# Side-chain swaps in a nanobody modelled against LafD

The target is LafD, a protein from Vibrio, and the binder is a nanobody (VHH).

Target sequence: MESSPKVTSALLKRLTTCIEQATEQQNWDALKQLDMTMGNILRSHPNCLTERALRPDIEQLKLVHRKAFCALKKAACELEKKLENMQSEQERAQAYQLAMTMEY

Starting nanobody: QVQLQESGGGLVQPGGSLRLSCAASGFTIKYMNMGWFRQAPGKEREFVAASISLYDSTNYADSVKGRFTISTDNAKNTVYLQMNSLNSGDTAVYYCAAQPAFSIFLRSPSSYQYWGQGTQVTVSS

This is the structural model for those sequences.
Amino acid sequence: MESSPKVTSALLKRLTTCIEQATEQQNWDALKQLDMTMGNILRSHPNCLTERALRPDIEQLKLVHRKAFCALKKAACELEKKLENMQSEQERAQAYQLAMTMEY
Amino acid sequence: QVQLQESGGGLVQPGGSLRLSCAASGFTIKYMNMGWFRQAPGKEREFVAASISLYDSTNYADSVKGRFTISTDNAKNTVYLQMNSLNSGDTAVYYCAAQPAFSIFLRSPSSYQYWGQGTQVTVSS
């Protein structure tokens, strides 16, 4: 059965849950993949943001999206402080690799 | 045919101001986060500012906060960057970019799908 071209309440609820879980786990790679998925949805179906039937789901998605953004920013800031206190080049290199994950 | 076209760059003295414009065609900026990036010679492209469509809000790099203002005009499908109190560290090619509105990775160049050609801003006395 073909369902890929339509944005549904079920899809938005699933995305909301996945974003929430990835944020709690600080799984920035998963958030990056979810970000790409949402980008594809918006390019294909931009009017889903204003569709009346989807309004409650969109508002919930906005909430978890804002939480994810704040969590990413906080984590990146904390890592930046750690980098300032590191004395080892090896520790700094490892921390920079993690920080790059948080920015892409 | 998606296009982003920057304009308004030029030569300006320290302390001066410039206003950059970026006209979009082939898509509607209403459903996008619009961003500005810059690249100085020999450096990597760095984040400057983004307009966050979902919240009608903005995000700025620390180095430009309080001096630069991003804004959008959906009727003209255009994003702007007002740059005040310019100094030599602001000399760069400035790029306009677009990403989908739900993206949380505002500061990463790789998360932006559409890019302009850039406009040169030079701050010198």
């Amino acid at each position: 059965m073909e369902s890929s071209p339509k944005v549904t309440s079920a899809l938005l609820k699933r995305l909301t849950t996945c974003i929430e879980q990835a944020t709690e786990q600080q799984n920035w790679d998963a958030l990056k993949q979810l970000d790409m998925t949402m980008g594809n949805i918006l390019r294909s179906h931009p009017n889903c943001l204003t569709e009346r039937a989807l309004r409650p789901d969109i508002e919930q998605l906005k909430l978890v999206h804002r939480k994810a953004f704040c969590a990413l920013k906080k984590a990146a800031c904390e890592l930046e402080k750690k980098l300032e206190n590191m004395q080892s080049e090896q520790e700094r290199a490892q921390a920079y690799q993690l920080a790059m994950t948080m920015e892409y | 045919q998606v296009q982003l076209q920057e304009s308004g760059g030029g030569l300006v003295q320290p302390g001066g101001s410039l206003r950059l414009s970026c006209a979009a065609s082939g898509f509607t900026i209403k459903y996008m986060n619009m961003g500005w990036f810059r690249q100085a010679p020999g450096k990597e492209r760095e984040f400057v500012a983004a307009s966050i469509s979902l919240y009608d809000s903005t995000n700025y790099a620390d180095s430009v906060k309080g001096r630069f203002t991003i804004s959008t005009d959906n009727a003209k499908n255009t994003v702007y960057l007002q740059m005040n109190s310019l100094n030599s560290g602001d000399t760069a090619v400035y790029y306009c970019a677009a990403q989908p509105a739900f993206s949380i990775f505002l500061r990463s160049p790789s998360s932006y799908q559409y890019w302009g050609q850039g406009t040169q801003v030079t701050v010198s006395s």

The site is mostly helical, mixing hydrophobic and charged side chains, and includes the target's C-terminal tail. Numbering is sequential along each chain, not by an antibody scheme. All structures and effects are computer predictions, with no laboratory measurement behind them. Each round alters the best design so far, called the template, and is compared with it.

## Round 1: p.Pro100Leu + p.Phe105Val

In the binder's CDR3 loop, rigid Pro100 becomes leucine and aromatic Phe105 becomes valine. The starting design has no reliable placement on LafD, so neither has known contacts. The variant comes out behind in the prediction. It is also unplaced, leaving no contacts to explain the result.

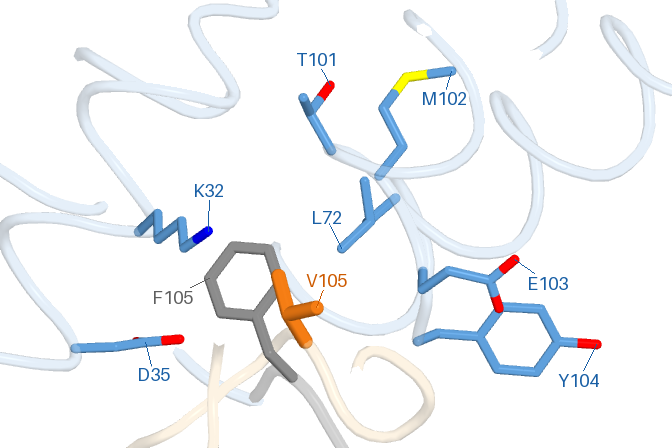
Close-up of p.Phe105Val near target Lys32, Asp35 and Leu72, with the old side chain gray, the new one orange and target residues blue. Only one of the repeated predictions is pictured each time, with dashes for its possible hydrogen bonds; a bond that most other predictions lack is treated as absent in the text.

## Round 2: p.Ile104Thr + p.Leu106Phe

Two aliphatic CDR3 residues, neither with established partners, give way to a polar threonine and an aromatic phenylalanine. Together the swaps are predicted to diminish binding. The position of the nanobody stays uncertain, as does the cause.

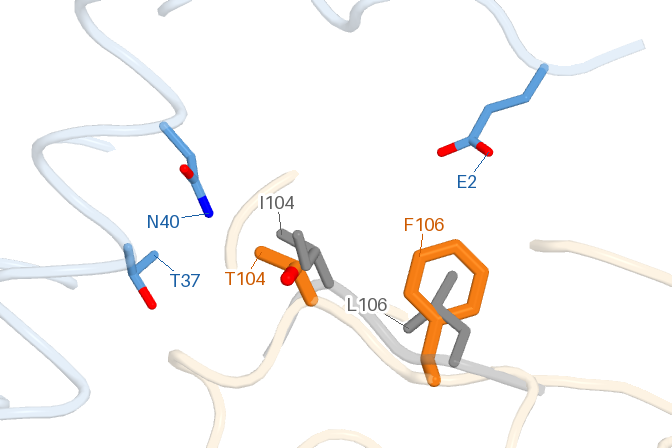
The p.Ile104Thr + p.Leu106Phe swaps near target Glu2, Thr37 and Asn40, with the old binder overlaid on the new pose.

## Round 3: p.Ile104Ser + p.Phe105Tyr

Both swaps add a hydroxyl to the still unplaced CDR3, and serine also removes bulk. This design falls behind in the prediction, without a dependable pose. Greater polarity may suit this stretch poorly, though no contacts confirm it.

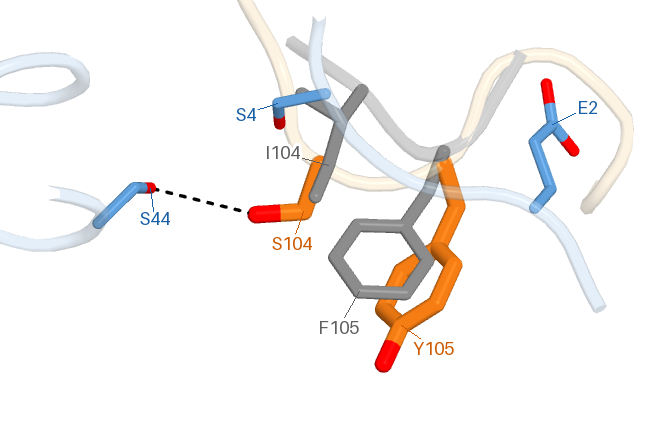
The p.Ile104Ser + p.Phe105Tyr swaps near target Glu2, Ser4 and Ser44, with the old binder overlaid on the new pose.

## Round 4: p.Ser103Asn + p.Ile104Val

Binder Ser103 becomes an amide and Ile104 is shortened by a carbon; neither has defined contacts beforehand. The pair comes out ahead in the prediction and becomes the template.

A credible interface now appears. Asn103 rests against target Asp35, and its backbone hydrogen-bonds to target His65. Val104 makes a backbone hydrogen bond to Asp35 and packs against it and target His65, Ala68, Phe69 and Leu72. A compact hydrophobe may let the main chain approach its polar partners, but the two swaps cannot be credited separately.

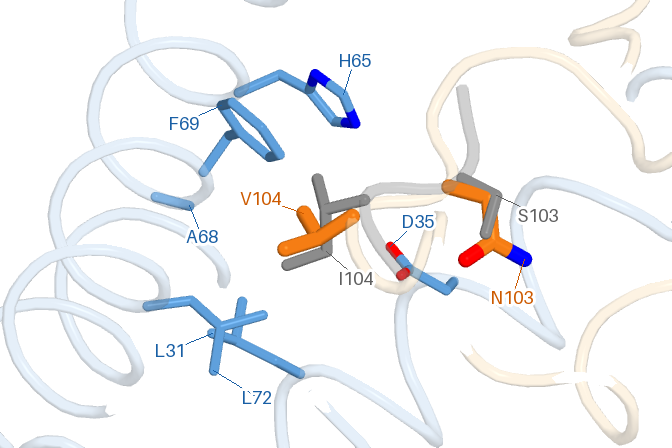
The p.Ser103Asn + p.Ile104Val swaps among target Asp35, His65, Phe69 and Leu72.

## Round 5: p.Tyr55Leu + p.Val104Thr

Tyr55, in CDR2, lies against target Arg66, while Val104 occupies the patch around target Phe69 and Leu72. Their replacement is predicted to diminish binding sharply, and the pose becomes unreliable. Threonine matches valine in shape but would put a hydroxyl against nonpolar surface, while leucine offers arginine no ring. Either could be responsible.

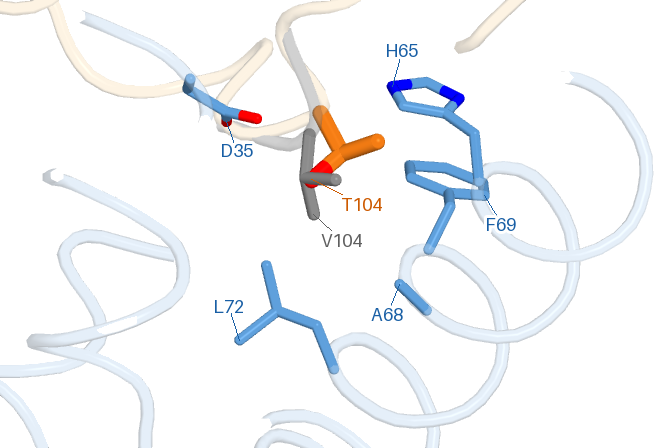
The p.Val104Thr swap overlaid on the earlier pose, near target Asp35, Phe69 and Leu72.

## Round 6: p.Phe102Ile + p.Phe105Asp

Binder Phe102 nestles among target Met38, Leu42, Leu49, Leu61, Lys62 and His65. Binder Phe105 meets target Leu31, Lys32, Asp35, Leu72 and Met102. Without these rings, the design comes out far behind in the prediction and has no settled placement. Isoleucine may underfill the first pocket, and aspartate would bring negative charge beside Asp35 in the second.

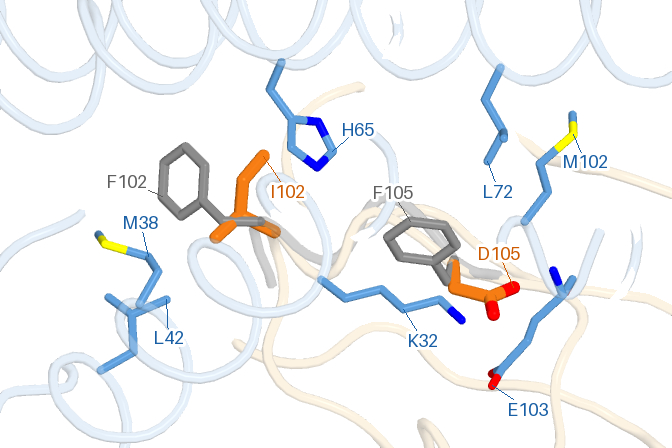
The p.Phe102Ile + p.Phe105Asp swaps overlaid on the earlier pose, near target Lys32, Met38, Leu42 and Leu72.

## Round 7: p.Asn103Leu + p.Phe105Tyr

Asn103, which contacts target Asp35 and His65, turns hydrophobic, and the Phe105 ring beside target Leu31 and Leu72 gains a hydroxyl. Predicted binding diminishes, and no new contacts can be trusted. Leucine may be a poor neighbour for the target's carboxylate, or the hydroxyl may be hard to accommodate.

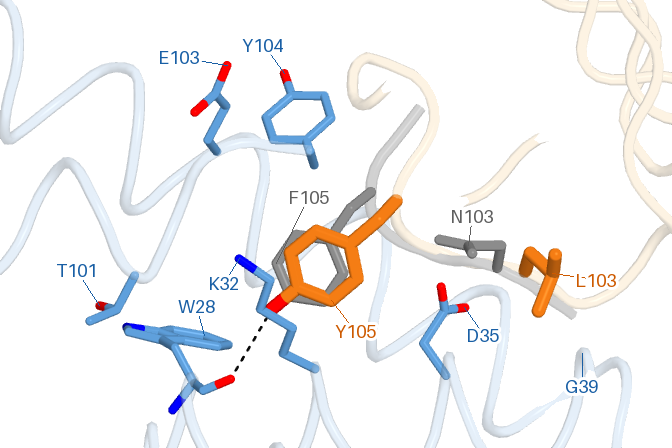
The p.Asn103Leu + p.Phe105Tyr swaps near target Trp28, Lys32 and Asp35.

## Round 8: p.Asn103Ala + p.Ser110Ile

These CDR3 swaps remove the amide next to target Asp35 and the serine that hydrogen-bonds to target Glu103. The prediction puts the variant far behind, with its placement in doubt. Alanine could retain a backbone hydrogen bond, so lost side-chain interactions at either position are a plausible cause.

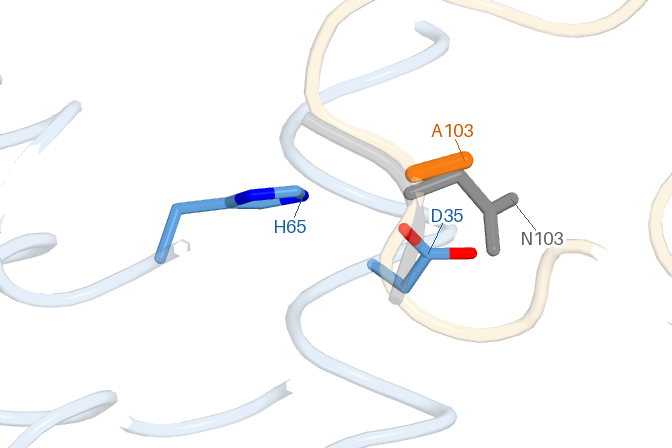
The p.Asn103Ala swap beside target Asp35 and His65.

## Round 9: p.Asn103Arg + p.Val104Ser

The binder's two residues at target Asp35 and His65 become a long cation and a small alcohol. The combination is predicted to diminish binding and yields no trustworthy pose. Arginine could in principle pair with Asp35, but it may be too long here, and serine gives up valine's hydrophobic surface.

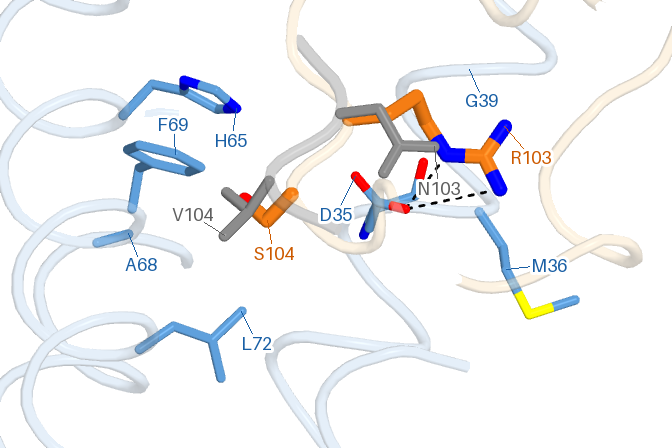
The p.Asn103Arg + p.Val104Ser swaps near target Asp35, His65 and Phe69.

## Round 10: p.Phe105Leu + p.Arg107Lys

These swaps preserve hydrophobicity at Phe105, beside target Leu31 and Leu72, and charge at Arg107, which leans on target Tyr104. The variant comes out far behind in the prediction, with no secure pose. Shape may matter, since both the flat ring and the flat guanidinium group are gone.

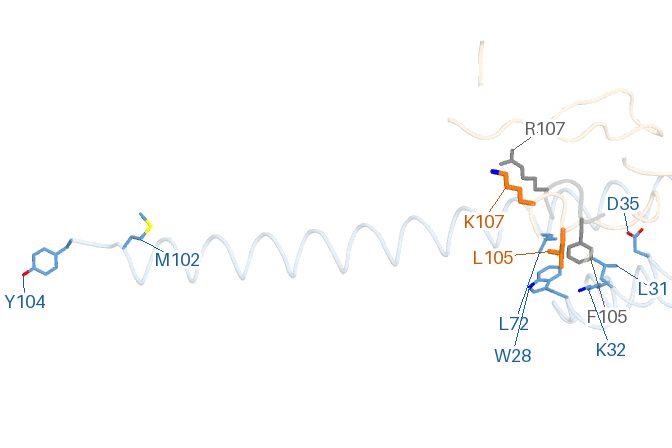
The p.Phe105Leu + p.Arg107Lys swaps near target Leu31, Leu72 and Tyr104.

## Round 11: p.Tyr55Leu + p.Phe105Arg

The binder gives up its ring on target Arg66 and its ring between target Leu31, Lys32 and Leu72. A large drop in binding is predicted, and the interface is no longer defined. Arginine would place charge among leucines and near a lysine, although p.Tyr55Leu could equally contribute.

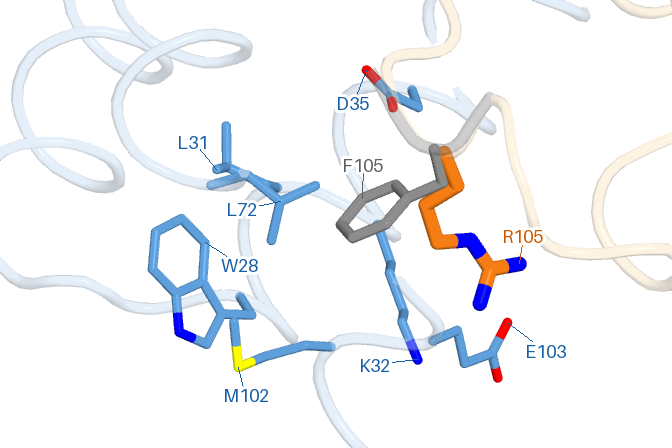
The p.Phe105Arg swap overlaid on the earlier pose, near target Leu31, Lys32 and Leu72.

## Round 12: p.Phe102Leu + p.Val104Pro

Leucine replaces the ring in the target's Met38 and Leu61 pocket, and proline replaces the valine whose backbone bonds to target Asp35. This design lands far behind in the prediction and cannot be placed reliably. Proline has no backbone NH to donate, and leucine probably fills the pocket less completely.

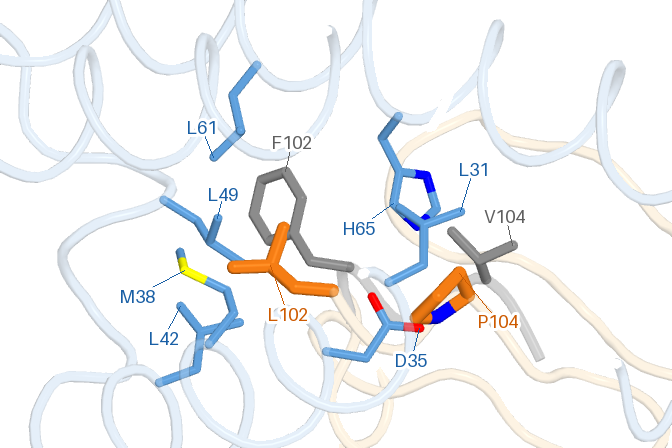
The p.Phe102Leu + p.Val104Pro swaps overlaid on the earlier pose, near target Asp35, Met38 and Leu61.

## Round 13: p.Phe102His + p.Arg107Thr

Phe102, surrounded by the target's methionine and leucines, becomes a polar ring, and Arg107, on target Tyr104, becomes short and neutral. The pair is predicted to diminish binding greatly, leaving the pose uncertain. Histidine may be too polar for the pocket, and threonine may not reach the tail.

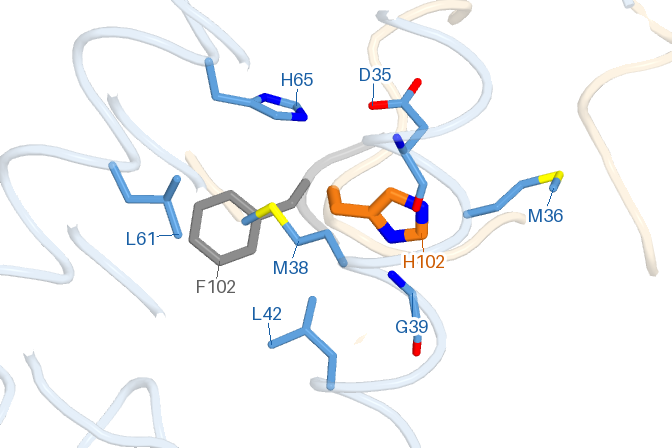
The p.Phe102His swap near target Met38, Leu42, Leu61 and His65.

## Round 14: p.Phe105Tyr + p.Ser110Gly

A hydroxyl is added to Phe105, next to target Leu31, and removed from Ser110, the partner of target Glu103. The variant comes out far behind in the prediction, with no firm placement. Tyrosine at 105 has now appeared in three losing pairs, which suggests a poor fit, but glycine may also loosen the loop.

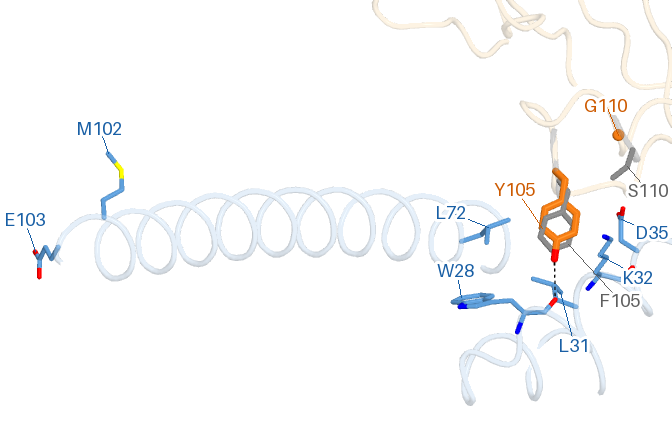
The p.Phe105Tyr + p.Ser110Gly swaps near target Leu31, Leu72 and Glu103.

## Round 15: p.Tyr55Arg + p.Val104Ser

Binder Tyr55 faces target Arg66, and Val104 touches target Ala68, Phe69 and Leu72. Swapping both is predicted to diminish binding substantially, and no dependable contacts remain. Repulsion between arginines and lost hydrophobic packing are both reasonable explanations. The round 4 design remains the template.

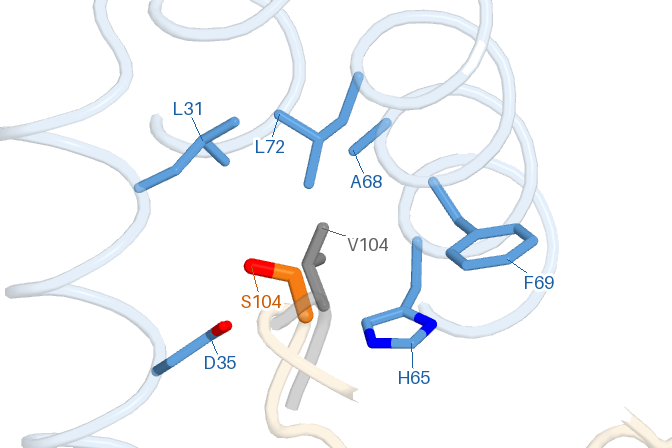
The p.Val104Ser swap overlaid on the earlier pose, near target Ala68, Phe69 and Leu72.

## Round 16: p.Ile52Tyr + p.Leu106Val

Ile52, in CDR2, has no consistent partner, whereas Leu106, in CDR3, packs against target Phe69. The variant comes out far ahead in the prediction and is adopted as the template.

Tyr52 now meets Phe69, and Val106 only grazes target Tyr104. Binder Tyr55 also reaches Phe69, Asn59 hydrogen-bonds to the backbone of target Tyr104, and Pro100 touches target Leu42. Binder Leu54, Val104 and Phe105 lose contact with target His65, Ala68 and Met102, respectively. The smaller valine may make room for aromatic packing around Phe69, though neither swap is tested alone.

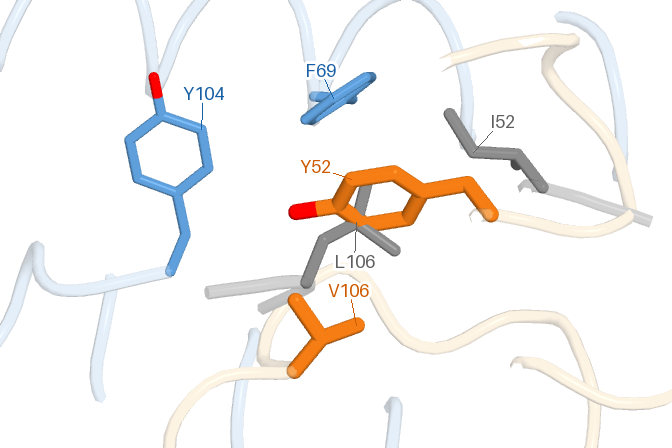
The p.Ile52Tyr + p.Leu106Val swaps beside target Phe69 and Tyr104.

## Round 17: p.Tyr31Thr + p.Ser57Leu

Tyr31, in CDR1, rests on target Leu49, and Ser57, in CDR2, just brushes target Phe69. The swaps are predicted to boost binding and are kept.

Thr31 retains the Leu49 contact, while Leu57 lightly touches target Arg66, Phe69 and Lys73. Binder Tyr55 gains a hydrogen bond to the Arg66 backbone, and Pro100 reaches target Arg43. The swapped residues' own contacts explain little, so the benefit may come from a small resettling of the loops.

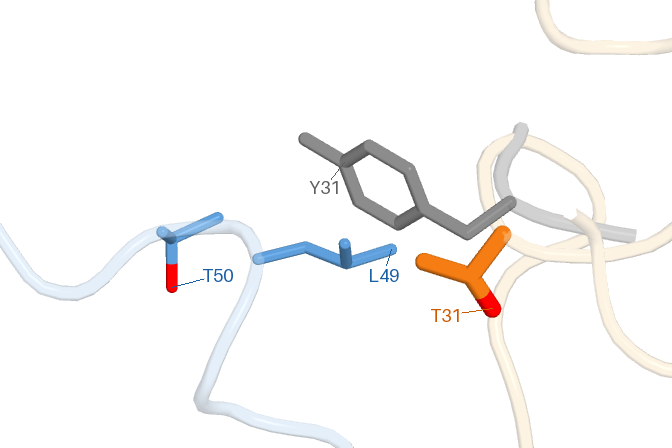
The p.Tyr31Thr swap beside target Leu49 and Thr50.

## The resulting design

The best design overall is that of round 17, carrying p.Tyr31Thr + p.Ile52Tyr + p.Ser57Leu + p.Ser103Asn + p.Ile104Val + p.Leu106Val. It comes out far ahead of the start in the prediction, with a confidently modelled interface.

Final nanobody: QVQLQESGGGLVQPGGSLRLSCAASGFTIKTMNMGWFRQAPGKEREFVAASYSLYDLTNYADSVKGRFTISTDNAKNTVYLQMNSLNSGDTAVYYCAAQPAFNVFVRSPSSYQYWGQGTQVTVSS

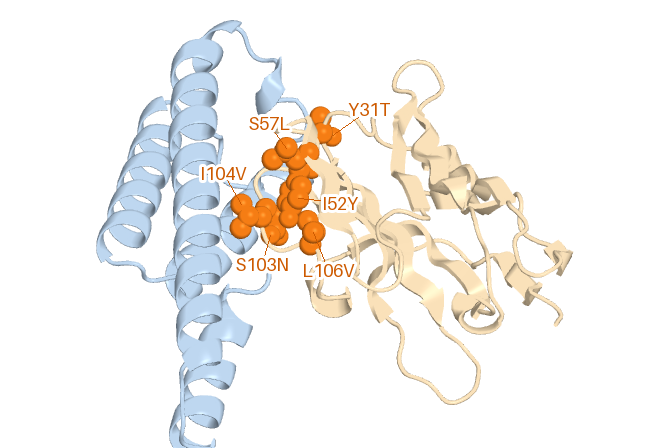
The whole final complex, with the target pale blue, the binder pale orange and side chains that differ from the start as orange spheres.

## What LafD asks of a binder

The predictions favor a CDR3 with phenylalanine at both 102 and 105, the first against target Met38, Leu49 and Leu61, the second against target Leu31 and Leu72. Between them, they favor asparagine at 103 beside target Asp35, and a compact hydrophobe at 104 whose backbone can hydrogen-bond to that aspartate.

Around this core, the favored arrangement sets binder Tyr52 and Tyr55 on target Phe69, with a small residue at 106 and Tyr55 hydrogen-bonding to target His65 and the Arg66 backbone. Binder Asn59 and Arg107 hold the backbone of target Tyr104. Binder Pro100, Gln113 and Tyr114 cover target Arg43, and threonine suffices at 31.

The predictions disfavor replacing either phenylalanine, even conservatively, putting a polar residue or proline at 104, and giving up Tyr55, Asn103, Arg107 or Ser110. Because every swap is made alongside another, these preferences are inferences from pairs.